Client: The target is a DUF433 domain-containing protein from Bacteroidota: MKSVILIQVMSNQLLTISPEVLGGTPVFFNTRVPVKNLFDYLKGGDSLKDFLTDFPSVSKEQALKVLSLAENILTINPANEAAA

The starting nanobody, numbered sequentially, is: QVQLQESGGGLVQPGGSLRLSCAASGRPLSDYPVSWFRQAPGKEREFVAVARRGRPSGFYADSVQGRFTVSRDDAKNTVYLQMNSLKPEDTAVYYCAIEVRYGSGGYEEYWGQGTQVTVSS

Consultant: All structures and binding outcomes here are predicted from modelled complexes, not measured.

Client: The first candidate swaps binder Val50 to Phe, Phe59 to Asp and Tyr102 to Asn. Val50 touches target Phe55, Phe59 covers target Asn37, Asp40, Tyr41 and Phe55, and Tyr102 has no steady partner. Is predicted binding weaker or stronger?

Consultant: Weaker, most likely. The modelled binder shifts, and Phe50 reaches target Asn37, Tyr41 and Phe55. Asp59 sits against target Asp40, where like charges may repel.

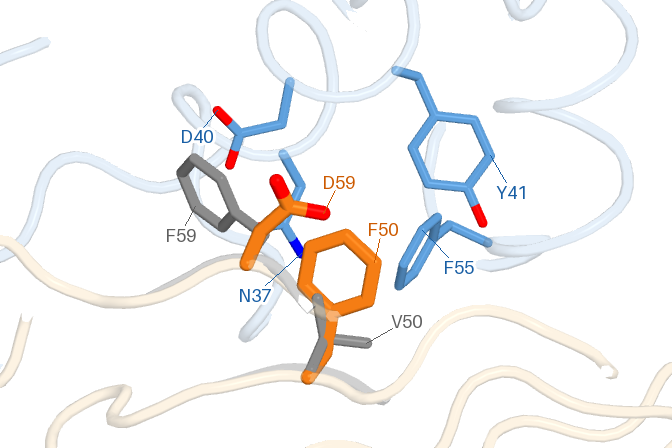
Phe59 to Asp and Val50 to Phe (old gray, new orange), with target Asn37, Asp40, Tyr41 and Phe55 (blue). Only one of the repeated predictions is pictured each time, with dashes for its possible hydrogen bonds; the text goes by what most predictions agree on, which may be fewer bonds.

Client: Binder Arg101 hydrogen-bonds to the backbone of target Pro56 and Ser57. What affinity change is expected for Arg101 to Phe?

Consultant: A large decrease. No reliable binding position emerges; a rigid, uncharged ring probably suits that polar backbone poorly.

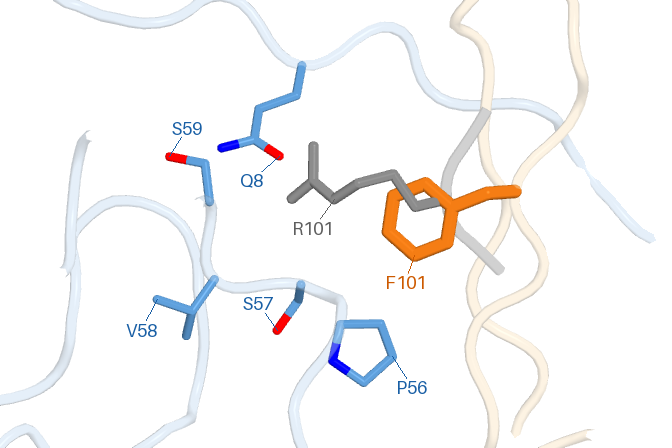
Arg101 to Phe, near target Pro56 and Ser57.

Client: Take Pro33 to Leu, Phe59 to Ile and Tyr107 to Leu. On the target, Pro33 touches Asp54 and Pro56, Phe59 the Tyr41 patch, and Tyr107 Asn30 and Ser57. Is recognition compromised?

Consultant: Yes, severely, in the prediction. The complex is too uncertain to blame any one swap.

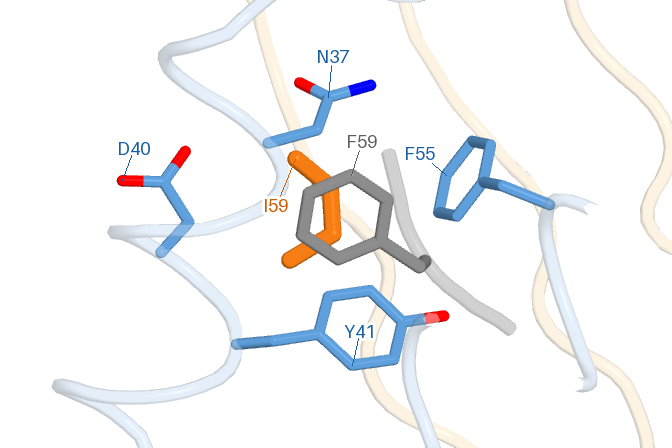
Phe59 to Ile, near target Tyr41 and Phe55.

Client: Val50 to Asp, Phe59 to Leu and Arg101 to Asn replace residues touching target Phe55, Tyr41 and Pro56, respectively. Is predicted binding tightened or loosened?

Consultant: Loosened, by the look of the model. New contacts are unclear, though placing a charge against target Phe55 could be costly.

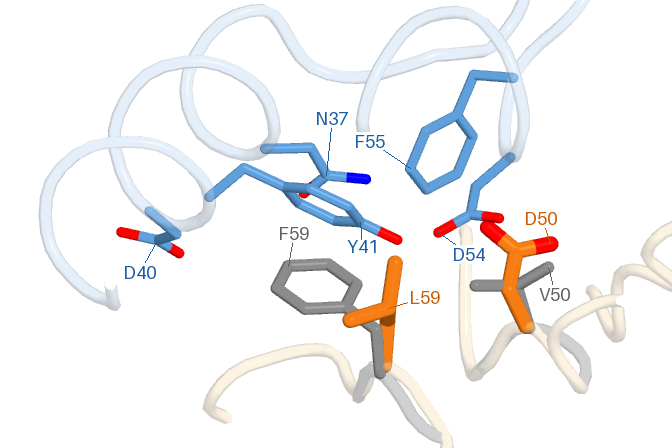
Phe59 to Leu and Val50 to Asp, near target Tyr41 and Phe55.

Client: Consider Phe59 to Leu, Gly105 to Leu and Glu109 to Gly. Phe59 covers target Tyr41, Gly105 has no regular contact, and Glu109 forms a salt bridge with target Arg32. Is this candidate expected to be weaker or stronger than the parent sequence?

Consultant: Much weaker, most likely, with no settled arrangement. Losing the ring at binder position 59 may contribute.

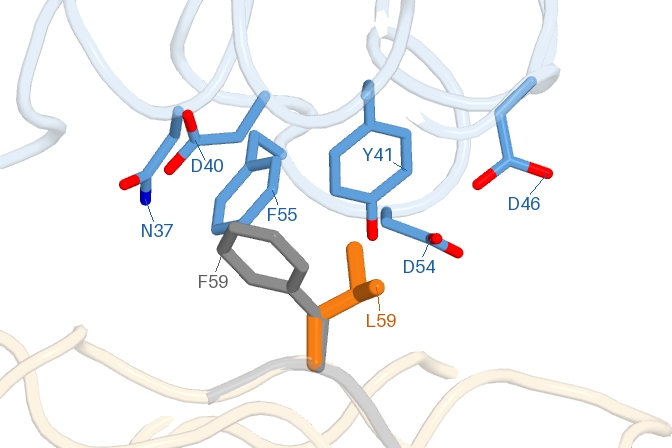
Phe59 to Leu, near target Asn37, Tyr41 and Phe55.

Client: What change is expected from Arg101 to Trp, where arginine bonds to the target backbone at Pro56 and Ser57?

Consultant: A large drop in predicted affinity. Its placement is unresolved, but two aromatic swaps now suggest this site disfavors bulky rings.

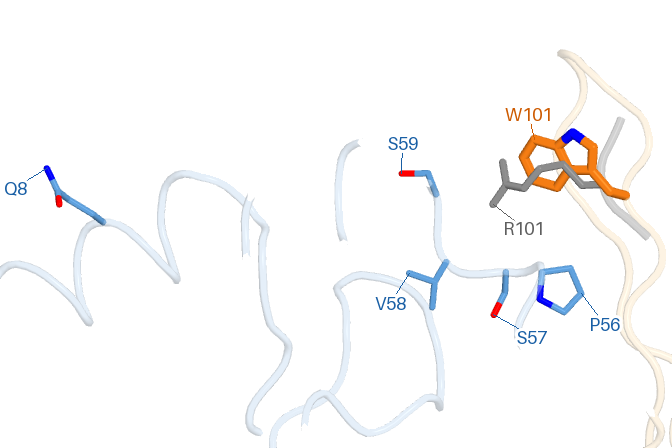
Arg101 to Trp, near target Pro56 and Ser57.

Client: Does Phe59 to Pro alone, removing the ring from target Tyr41 and Phe55, compromise recognition?

Consultant: Yes, it is predicted to. No dependable complex emerges; proline probably covers less of the patch and may distort the binder's backbone.

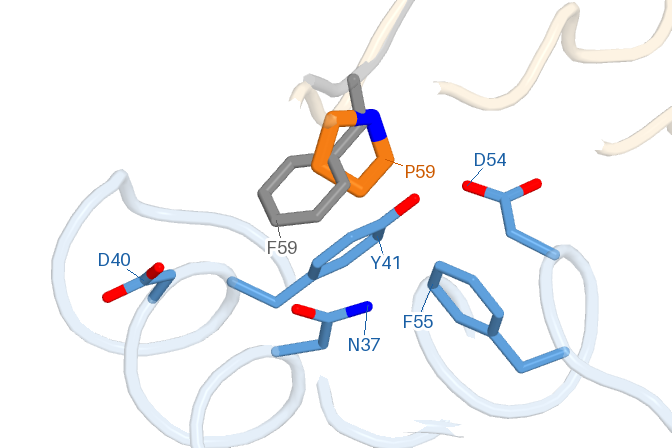
Phe59 to Pro, near target Tyr41 and Phe55.

Client: Binder Glu99 rests against target Pro56 and hydrogen-bonds to both backbone and side chain of target Ser57. With Glu99 to Lys, is computed binding tightened or loosened?

Consultant: Loosened, the model suggests. The new geometry is uncertain, but lysine cannot accept hydrogen bonds as glutamate does, which may explain it.

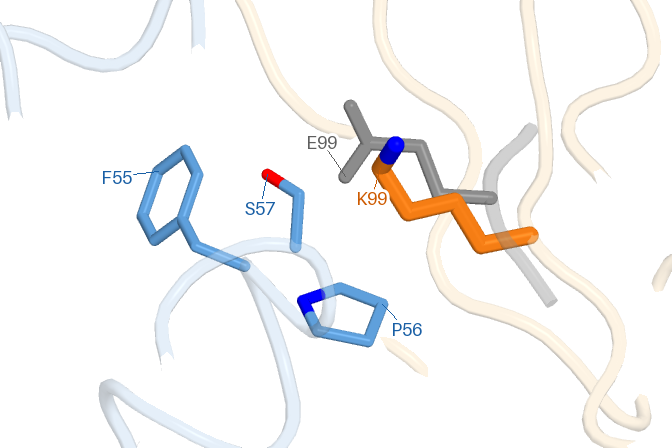
Glu99 to Lys, near target Phe55, Pro56 and Ser57.

Client: Phe59 to Asp, Glu99 to Tyr and Arg101 to Thr alter contacts with the target's Tyr41 patch and Pro56–Ser57 loop. Would predicted binding be weaker or stronger?

Consultant: Far weaker, most likely. No clear fit is predicted, perhaps because both areas are disturbed at once.

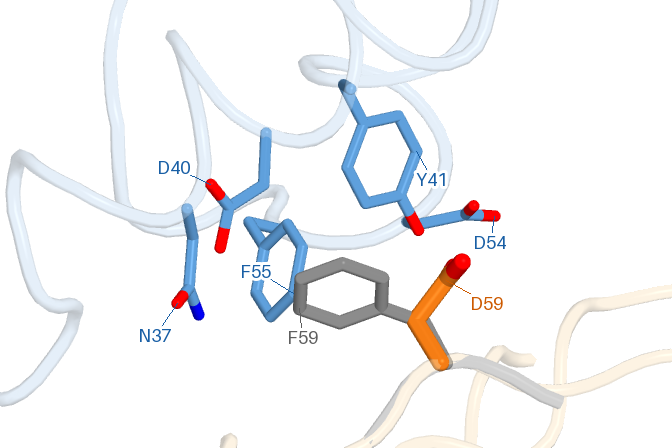
Phe59 to Asp, near target Asp40, Tyr41 and Phe55.

Client: Binder Gly106 makes no lasting target contact. What affinity change is expected for Gly106 to Leu?

Consultant: None to speak of. Leucine finds no steady partner either, so the parent sequence keeps glycine.

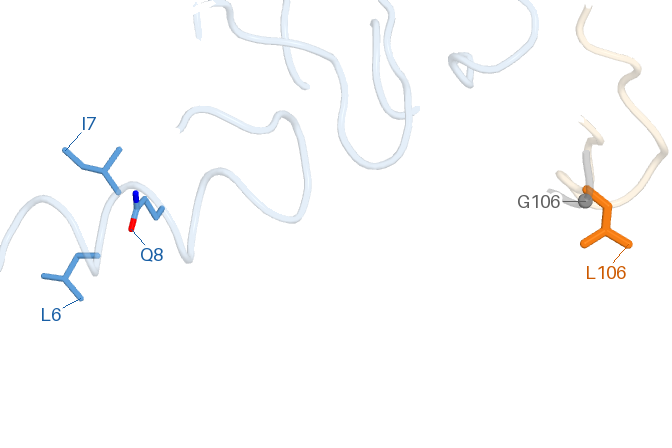
Gly106 to Leu, with target Leu6, Ile7 and Gln8.

Client: Next come Pro33 to Met, Tyr107 to Trp and Glu109 to Gln, whose old partners include target Asp54, Ser57 and Arg32, respectively. Do they compromise recognition?

Consultant: Yes, predicted recognition suffers. Without a trustworthy structure, the contacts cannot say why.

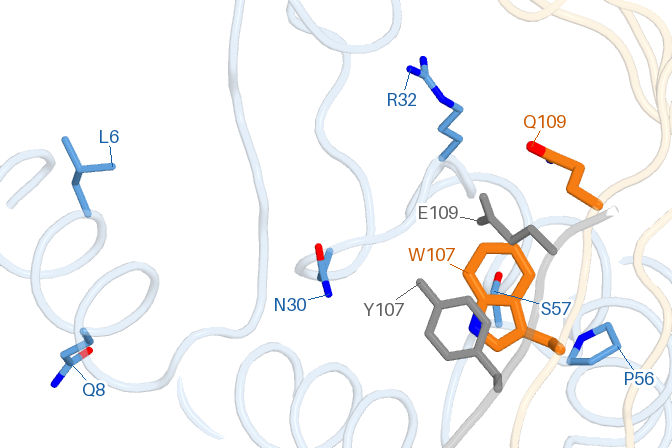
Tyr107 to Trp and Glu109 to Gln, near target Asn30, Arg32 and Ser57.

Client: Now binder Pro56 to Arg, Arg101 to Lys and Glu109 to Val. That proline has no steady contact, Arg101 bonds to the target's Pro56–Ser57 backbone, and Glu109 pairs with target Arg32. Is modelled binding tightened or loosened?

Consultant: Tightened, by the look of the prediction, and this becomes the parent sequence. Lys101 leans on target Pro56 without the hydrogen bonds, while binder Arg56 and Val109 lack steady partners. Elsewhere, salt bridges form from binder Glu44 to target Arg32 and from binder Arg55 to target Asp50. These may help, but no single swap can take the credit.

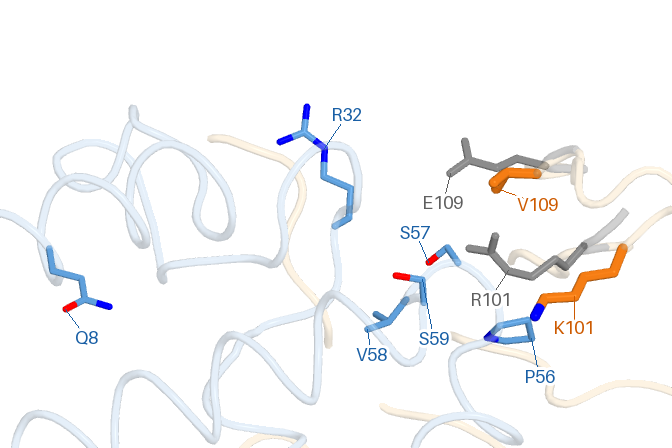
Arg101 to Lys and Glu109 to Val, near target Arg32, Pro56 and Ser57.

Client: Binder Arg55 now pairs with target Asp46 and Asp50. With Arg55 to Lys, is binding expected to be weaker or stronger?

Consultant: Probably neither; the predictions are roughly equal. Lysine only grazes those aspartates, and binder Glu44 gains a contact with target Glu20. The two bridges seem dispensable, though Arg55 stays.

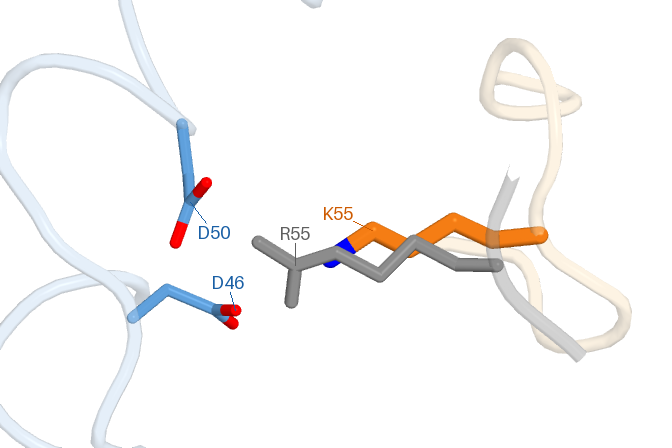
Arg55 to Lys, near target Asp46 and Asp50.

Client: Pro33 to His, Glu99 to Met and Tyr107 to Gln replace residues lining the target from Asp54 to Ser57. What is the expected affinity change?

Consultant: A large decrease, with no convincing placement. Losing Glu99's hydrogen bonds is one plausible cause.

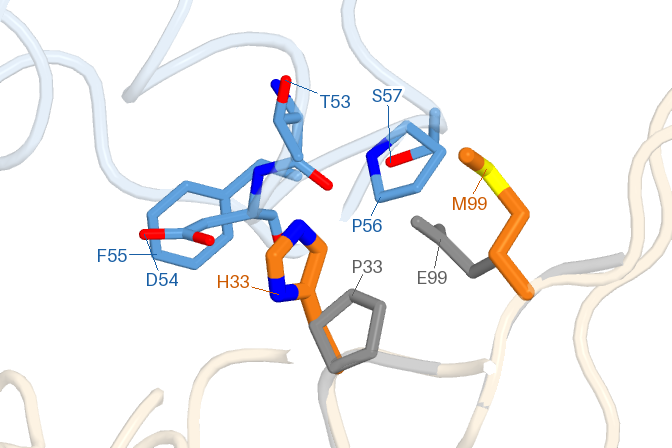
Glu99 to Met and Pro33 to His, near target Asp54, Pro56 and Ser57.

Client: Binder Lys101 lies against target Pro56. Does reverting Lys101 to Arg compromise recognition?

Consultant: No, predicted recognition is essentially unaffected, and lysine stays. Arginine regains a hydrogen bond to that proline's backbone, so a long, flexible, positive side chain may matter more than the bond.

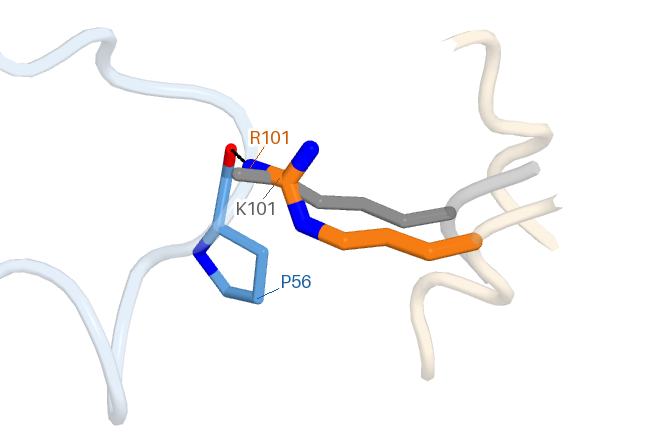
Lys101 to Arg, near target Pro56.

Client: Take Arg55 to Ser, Glu99 to Lys and Tyr107 to Arg. Arg55 pairs with target Asp46 and Asp50; the other two meet target Ser57. Is predicted binding tightened or loosened?

Consultant: Greatly loosened, according to the model. Contacts are unresolved, but Glu99 to Lys is unfavorable alone and probably contributes.

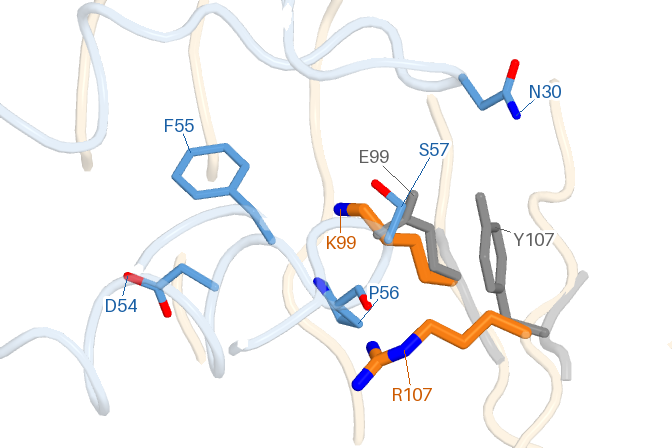
Glu99 to Lys and Tyr107 to Arg, near target Pro56 and Ser57.

Client: Binder Pro33 touches target Asp54 and Pro56. With Pro33 to Ala, is predicted binding weaker or stronger than for the parent sequence?

Consultant: Stronger, most likely, so the swap is carried forward. Ala33 keeps only the Asp54 contact, and the modelled binder shifts. Its Arg53 gains salt bridges to target Asp50 and Asp54 and touches target Thr53, while its Arg52 leaves target Asp54 and its Phe47 leaves target Phe55. The smaller residue may allow this reseating.

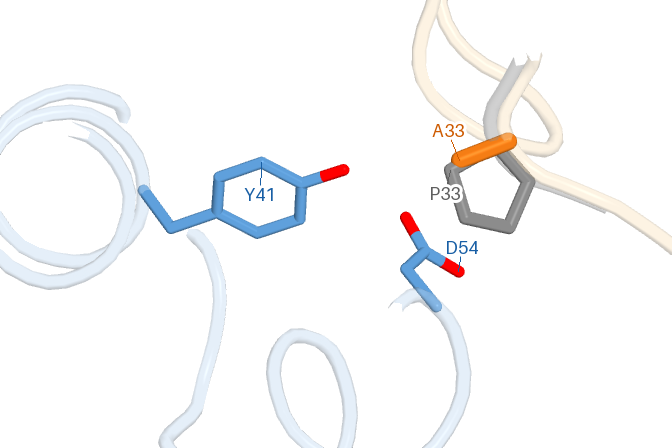
Pro33 to Ala, with target Tyr41 and Asp54.

Client: Consider Ser35 to Met, Glu99 to Met and Lys101 to Trp. Ser35 brushes target Phe55, Glu99 bonds to target Ser57, and Lys101 touches target Pro56. What affinity change is expected?

Consultant: A large decrease. No reliable complex emerges, consistent with the sensitivity of binder positions 99 and 101.

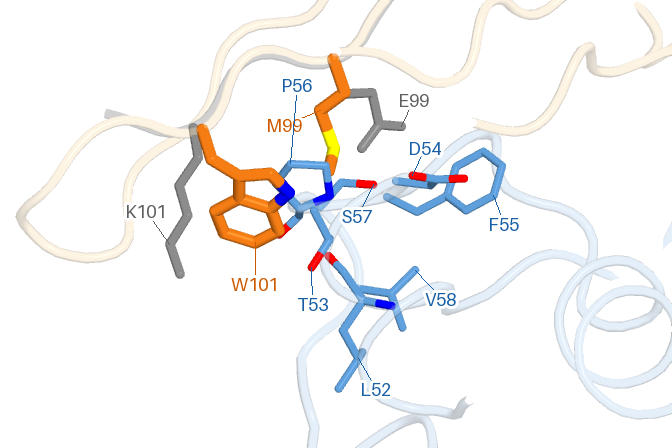
Glu99 to Met and Lys101 to Trp, near target Phe55, Pro56 and Ser57.

Client: Which candidate is best overall?

Consultant: The one carrying Pro33 to Ala, Pro56 to Arg, Arg101 to Lys and Glu109 to Val. It is predicted to bind far better than the start, with moderate confidence in its interface: QVQLQESGGGLVQPGGSLRLSCAASGRPLSDYAVSWFRQAPGKEREFVAVARRGRRSGFYADSVQGRFTVSRDDAKNTVYLQMNSLKPEDTAVYYCAIEVKYGSGGYEVYWGQGTQVTVSS

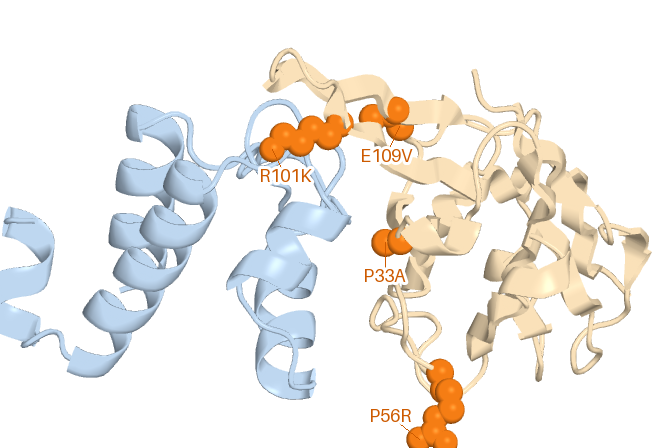
The final complex, with target pale blue, binder pale orange and changed side chains as orange spheres.

Client: What does this target want from a binder?

Consultant: At the target's Pro56–Ser57 loop, the predictions favor a hydrogen-bond acceptor, binder Glu99, alongside lysine or arginine at 101, with Tyr107 packed nearby. They favor an aromatic binder Phe59 against target Tyr41, and a small alanine at binder position 33.

In the best model, binder Arg52, Arg53 and Arg55 meet the acidic patch of target Asp46, Asp50 and Asp54, though lysine serves at 55 in an earlier candidate. Binder Val50 covers target Phe55, and framework Phe37, Phe47 and Trp111 pack around target Arg32 and Pro34, but no candidate isolates those four.

The predictions argue against aromatic rings at binder position 101, lysine at 99 and proline at 59. Acids at 50 or 59 and bulky residues at 33 also look unpromising, though that evidence comes only from combined swaps.